# A nanobody interface with RecX

Target, the regulatory protein RecX from Thermaceae: MKQENPDGLFLYAVRLLGARAYSEAALRHKLSRRAPPEVVEATLGRLKQRGYLDDHGYAEGYVRLYAGRWGAAKLRRALLSKGVSSETVDRVLAAQMAQQDPVEEALALLARYPSRHRGEKPRAIRFLTNRGYALAHALAAWARYLEQASP

Starting nanobody (VHH): QVQLVETGGGLVQPGGSLRLSCTASGFPFEEFGMNWVRQAPGKGLEWLSGISSDGSRTSYADSVKGRFTISRDNAKNTLYLQMNSLQPDDTAVYFCARSFAFFFFPNIGALNYWGQGTQVTVSS

Predicted starting complex, target first:
Amino acid sequence: MKQENPDGLFLYAVRLLGARAYSEAALRHKLSRRAPPEVVEATLGRLKQRGYLDDHGYAEGYVRLYAGRWGAAKLRRALLSKGVSSETVDRVLAAQMAQQDPVEEALALLARYPSRHRGEKPRAIRFLTNRGYALAHALAAWARYLEQASP
Amino acid sequence: QVQLVETGGGLVQPGGSLRLSCTASGFPFEEFGMNWVRQAPGKGLEWLSGISSDGSRTSYADSVKGRFTISRDNAKNTLYLQMNSLQPDDTAVYFCARSFAFFFFPNIGALNYWGQGTQVTVSS
Repeated sequence: MKQENPDGLFLYAVRLLGARAYSEAALRHKLSRRAPPEVVEATLGRLKQRGYLDDHGYAEGYVRLYAGRWGAAKLRRALLSKGVSSETVDRVLAAQMAQQDPVEEALALLARYPSRHRGEKPRAIRFLTNRGYALAHALAAWARYLEQASP
Repeated sequence: QVQLVETGGGLVQPGGSLRLSCTASGFPFEEFGMNWVRQAPGKGLEWLSGISSDGSRTSYADSVKGRFTISRDNAKNTLYLQMNSLQPDDTAVYFCARSFAFFFFPNIGALNYWGQGTQVTVSS
């Protein structure tokens, strides 16, 4: 088995993190192919101590990337699939909802993509729920959309 | 704990200039690459510029190259964006964002902490 020494593995991990986001789980998997578990866990510890590896930061960056395009349900499923704990995912999503109104986000999507719904309520609701917006928020956004289209 | 706070936005006439600042706290600023990203009304996020932790490497999106200059002052935990020759299509919310490590790639998917943003409006 080819083994990286601790400093070599650390530099490799830093290069990975500079190129794209990794959850701790995904990075552990990647590093385990190059070193034994004790070296991998020590390296993850060093990265966390430096702040280079941080599932909370990972989740915040992920949510920002898809803000205004995906609702909370879709973001939650995606982050859980990346190995972020439910505690961290729910904390990050709660903070997003405190800062951004999902009804306003959904309304903006209806305005931006009129060809996706063509002014038809069932199409608009399906479009929004498929992107992870709760039904109640989709219905409220549709009601607001109609009010803005009717003087 | 980690905080990024942008300031310096405002209303400016076409052809004008603004300097944005981003003050960082809650992490060792000098160990991370930093970036500027913007979002125009009704549009997606656009990466604009990045700077390595020690300032030795910078890069710019084609849309702002030659007009915008990124810099940092690690003693003050502050990132800057000098914006010159502003045009109406530069109107957007401007965010500073931290890379995961000491360098950066021009990829918003490699950013983990973001500021709240500062509004820049370019209008006659």

## The site

The starting binder laid CDR3 across target residues Val14 to Ala21 and Gly51 to Leu65. CDR1 met target Arg50 to Tyr52, and the framework met target Arg64. Numbering is sequential along each chain, not an antibody scheme.

All structures and binding outcomes here were computed, not measured. Each mutant was built on and compared with the template, meaning the best design up to that point.

## CDR3 across the site

Introducing F105R into the binder greatly decreased its predicted affinity. Phe105 in CDR3 had rested on target Gly18 and Ala19, whose minimal side chains leave room for a flat ring. The arginine mutant could not be placed reliably, so contacts did not explain the loss. The template was kept.

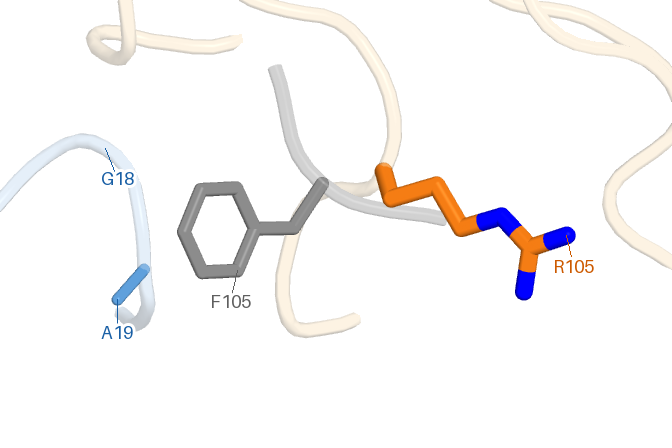
F105R overlaid on the template's pose, with the old side chain gray, the new one orange and target Gly18 and Ala19 blue. These views use one predicted model apiece and draw its polar contacts as dashes; the text goes by what most predictions agree on, which may be fewer bonds.

With F100S, the binder was predicted to hold the target far more firmly. Phe100 in CDR3 had touched target Leu17, Ala21 and Tyr58, whereas serine reached only Leu17. The ring may have been too bulky for the loop to settle well. This mutant became the template.

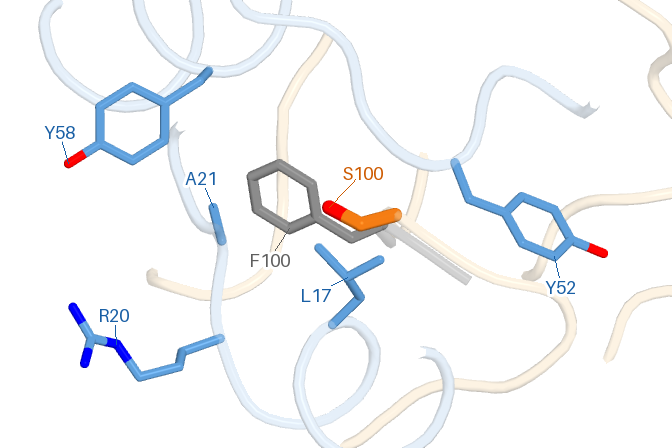
F100S among target Leu17, Arg20, Ala21, Tyr52 and Tyr58.

For Y113L, the prediction was much weaker binding, and the change was dropped. Tyr113 in CDR3 had lain against target Asp54, Gly57 and Glu60, hydrogen bonding to Asp54 and the Gly57 backbone. The mutant gave no dependable pose, plausibly because leucine has neither the ring nor the hydroxyl.

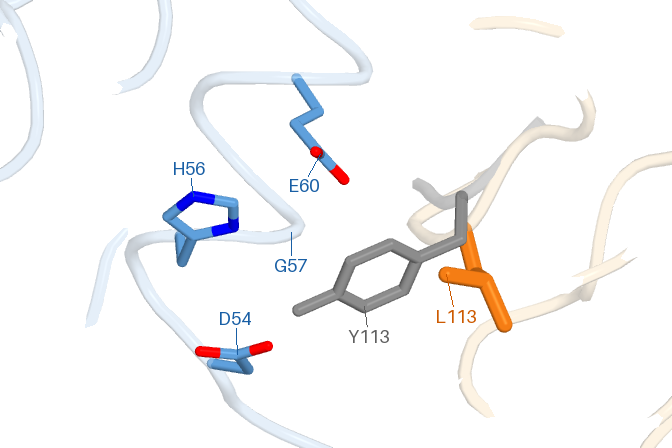
Y113L beside target Asp54, His56, Gly57 and Glu60.

There was reason to expect much weaker binding from N107I, which was not kept. Asn107 in CDR3 had hydrogen bonded to the backbone of target Ala19. Isoleucine could only lean on that residue, and binder Phe103 also lost contact with target Arg15. The amide probably helped anchor the loop.

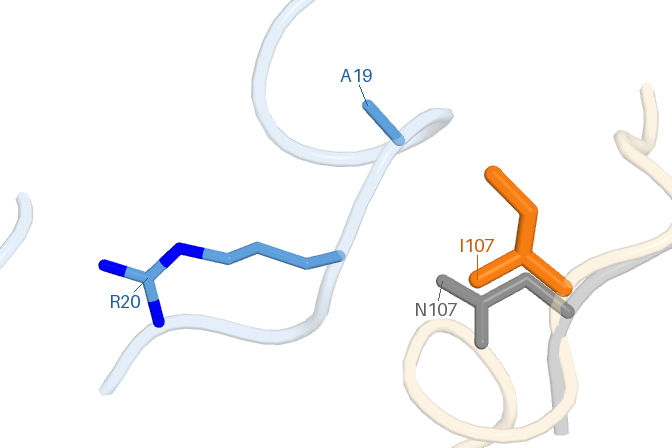
N107I next to target Ala19 and Arg20.

## Around target Tyr52

Introducing E31Q and F32Y into CDR1 sharply lowered predicted affinity. Glu31 had made a salt bridge with target Arg50 and a backbone hydrogen bond to target Tyr52, but neutral Gln31 only grazed them. Tyr32 kept the packing of Phe32 on target Gly51 and Tyr52 and added hydrogen bonds to the Arg50 and Gly51 backbone.

Elsewhere, binder Ala110 gained contact with target Ala19, while binder Asn112 lost its backbone bond to target Gly61. The losses apparently outweighed the gains, though neither change was tested alone. Both were dropped.

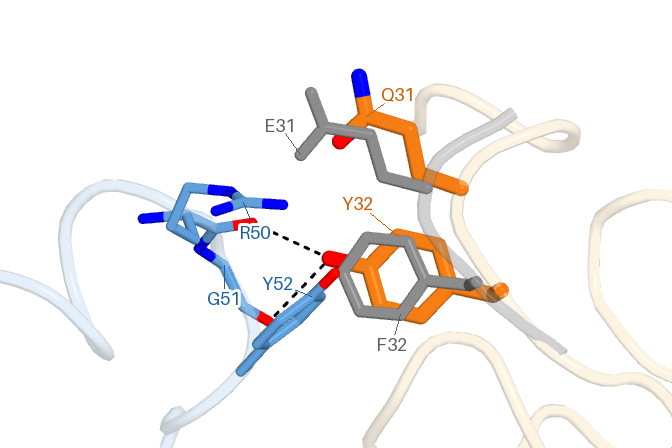
E31Q and F32Y facing target Arg50, Gly51 and Tyr52.

With A101E, the modelled grip on the target was far looser, and the template stood. Ala101 in CDR3 had just brushed target Val14, Gly18 and Tyr52. The mutant's placement was uncertain, but a longer, charged side chain would probably sit poorly in this largely nonpolar spot.

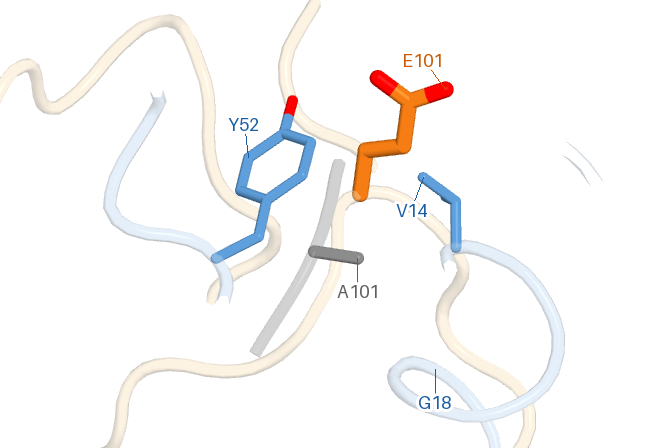
A101E overlaid on the template's pose, near target Val14, Gly18 and Tyr52.

## The flanking loops and target Leu65

The pair E30S and I108L was predicted to improve binding, and both entered the template. Neither glutamate nor serine at CDR1 position 30 made lasting contact with the target. In CDR3, Leu108 lay against target Leu65, as Ile108 had. Leucine's branching may fit that hydrophobic neighbour better, but the contributions could not be separated.

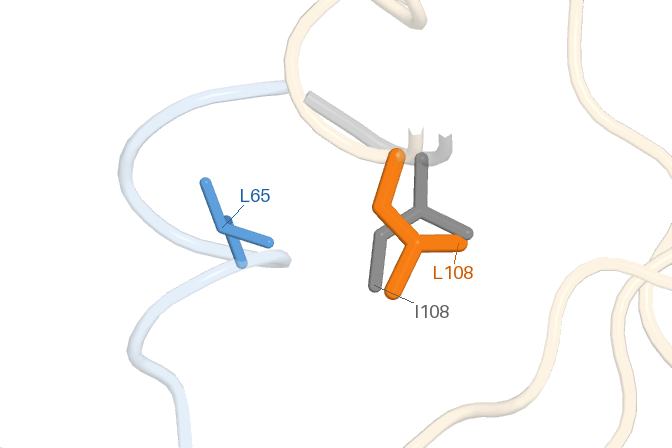
I108L against target Leu65.

R57S was expected to make binding neither appreciably stronger nor weaker. This CDR2 position had no persistent target contact with either side chain, which likely explains the indifference. The template retained Arg57.

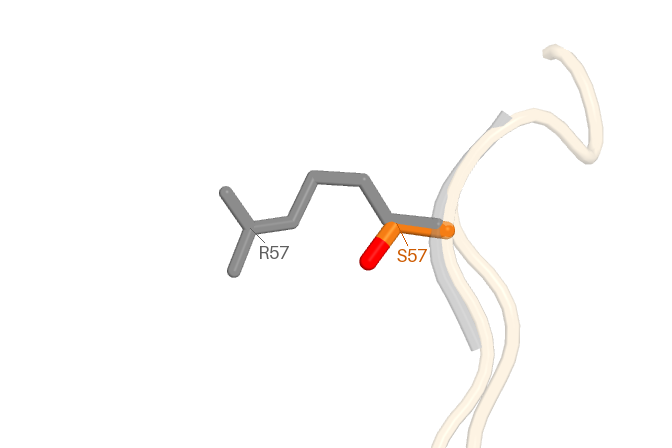
R57S, with no target residue near enough to draw.

## Target Gly18 to Arg20 and the surrounding surface

Introducing F105P decreased predicted affinity, so phenylalanine stayed. Proline still lay on target Gly18 and Ala19, leaving no obvious explanation in the contacts. Its constrained backbone may have suited this part of CDR3 less well.

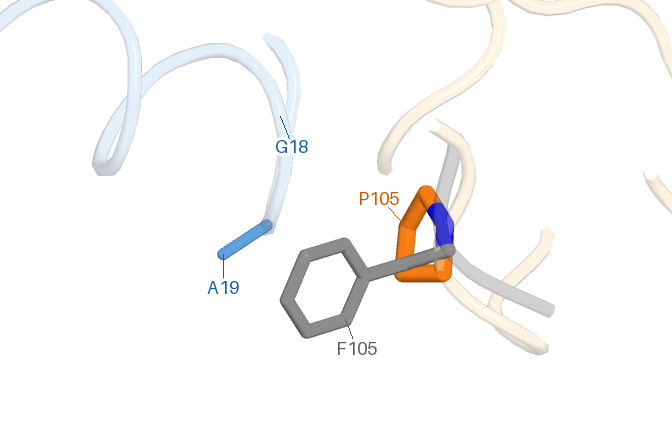
F105P over target Gly18 and Ala19.

With A110E, the binder was predicted to hold the target much less firmly, and the change was discarded. Ala110 in CDR3 had sat against target Arg20. Although glutamate can pair with arginine, no trustworthy pose emerged, suggesting that space mattered more than opposite charge.

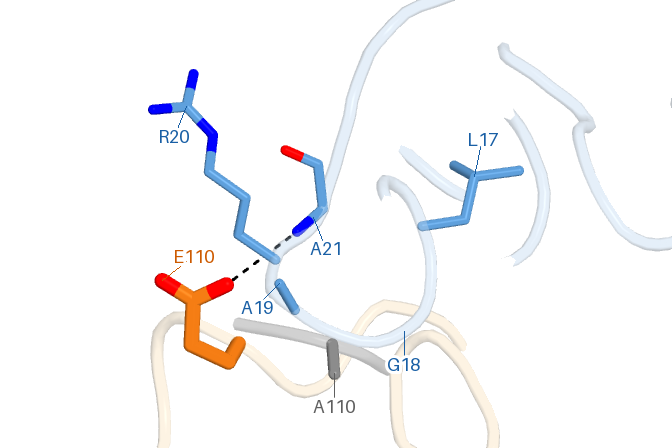
A110E beside target Leu17 to Ala21.

For F105S with N112F, computed binding fell far below the template's, and neither change was kept. Phe105 had covered target Gly18 and Ala19, while Asn112 in CDR3 had nestled against target Gly57 and bonded backbone to backbone with target Gly61. A ring at 112 might obstruct so close an approach, but the mutant had no reliable pose and either change could have been responsible.

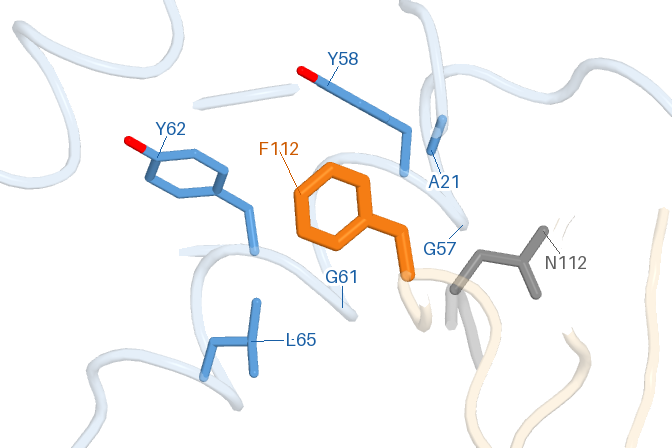
N112F among target Ala21, Gly57, Tyr58, Gly61, Tyr62 and Leu65.

There was reason to expect about the same binding from F32I with F105R, and the template stayed. Ile32 kept the CDR1 contact with target Tyr52 but not Gly51. Arg105 only skimmed target Gly18 and Ala19, and binder Phe103 lost target Val14. The contacts did not explain this tolerance. Since F105R had been very costly in the starting design, its effect apparently depended on the rest of the sequence.

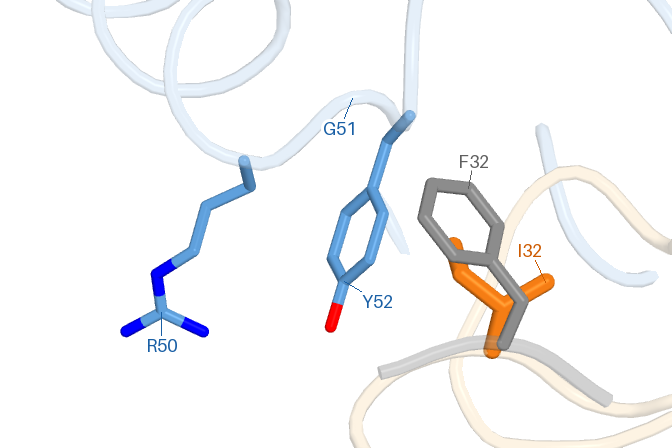
F32I near target Arg50, Gly51 and Tyr52.

Introducing E31F and S100V lowered predicted affinity, and both were set aside. Phe31 preserved the backbone hydrogen bond to target Tyr52, and Glu31 had shown no salt bridge in this template. Val100 touched target Ala21 as well as Leu17. Binder Ala101 gained contact with target Tyr52, while binder Phe103 lost target Arg15. Crowding at 100 would agree with the phenylalanine result, although E31F may have contributed.

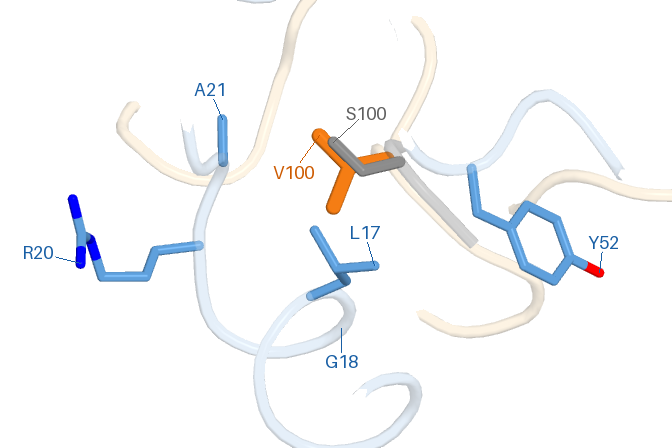
S100V among target Leu17, Gly18, Arg20, Ala21 and Tyr52.

With A110V, the modelled hold on the target was far weaker, so alanine remained. Valine kept the contact with target Arg20 and added Ala19. As with glutamate, the likely problem was extra bulk, right beside the backbone hydrogen bond between binder Gly109 and target Ala21.

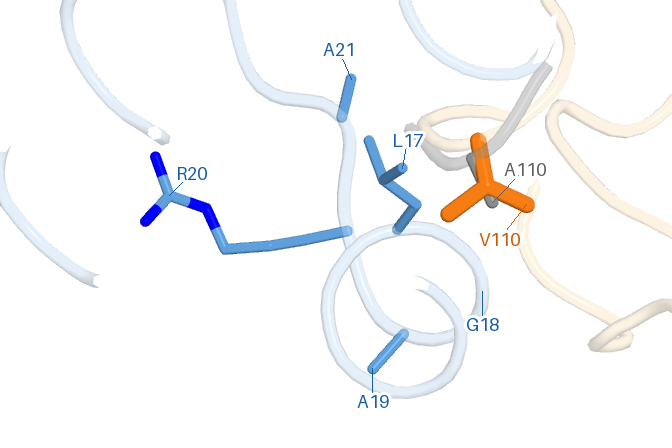
A110V beside target Leu17 to Ala21.

For F102P with F105R, the prediction was improved binding, and this mutant became the template. Phe102 in CDR3 had rested on target Val14, whereas Pro102 lay against target Tyr52. Arg105 again made only glancing contact with target Gly18 and Ala19. Proline often packs well on aromatic rings and may have steadied the loop, but F102P was never tested alone.

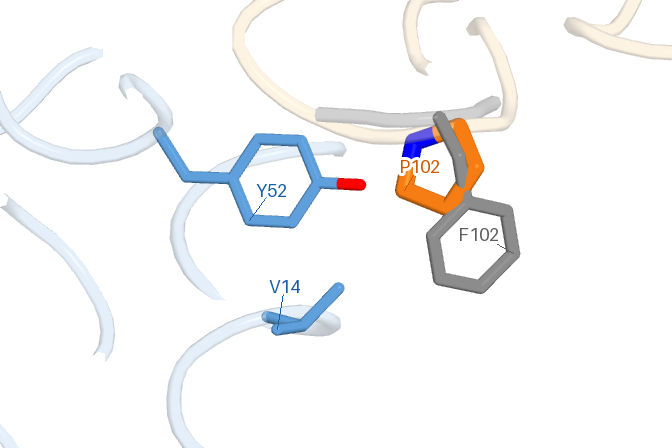
F102P with target Val14 and Tyr52.

## The whole interface

The best design carried E30S, F100S, F102P, F105R and I108L. Its interface was modelled with confidence, and its predicted binding was far better than that of the start.

Final sequence: QVQLVETGGGLVQPGGSLRLSCTASGFPFSEFGMNWVRQAPGKGLEWLSGISSDGSRTSYADSVKGRFTISRDNAKNTLYLQMNSLQPDDTAVYFCARSSAPFFRPNLGALNYWGQGTQVTVSS

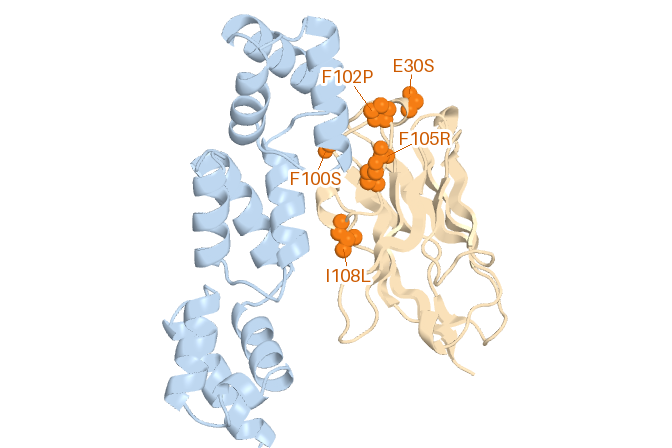
The final complex, with the target pale blue, the binder pale orange and side chains that differ from the start as orange spheres.

The predictions favored a CDR3 lying close to the target, with small side chains at Ser100 and Ala110. They also favored polar anchors: the Asn107 amide on the backbone of target Ala19, and the Tyr113 ring and hydroxyl by target Asp54 and Gly57. Binder Gly109 and Asn112 supplied backbone hydrogen bonds, and Arg98 bonded to the backbone of target Gly51.

Nonpolar packing came from binder Pro102 on target Tyr52, Phe103 on target Val14, Arg15 and Gly18, Leu108 on target Leu65, and Trp114 on target Arg64. In CDR1, the favored design kept acidic Glu31 opposite target Arg50 and hydrophobic Phe32 beside target Tyr52.

The predictions argued against extra bulk at binder positions 100 and 110, glutamate at 101, and aliphatic replacements at 107 and 113. Position 105 depended on context, and added contacts alone were a poor guide to predicted affinity.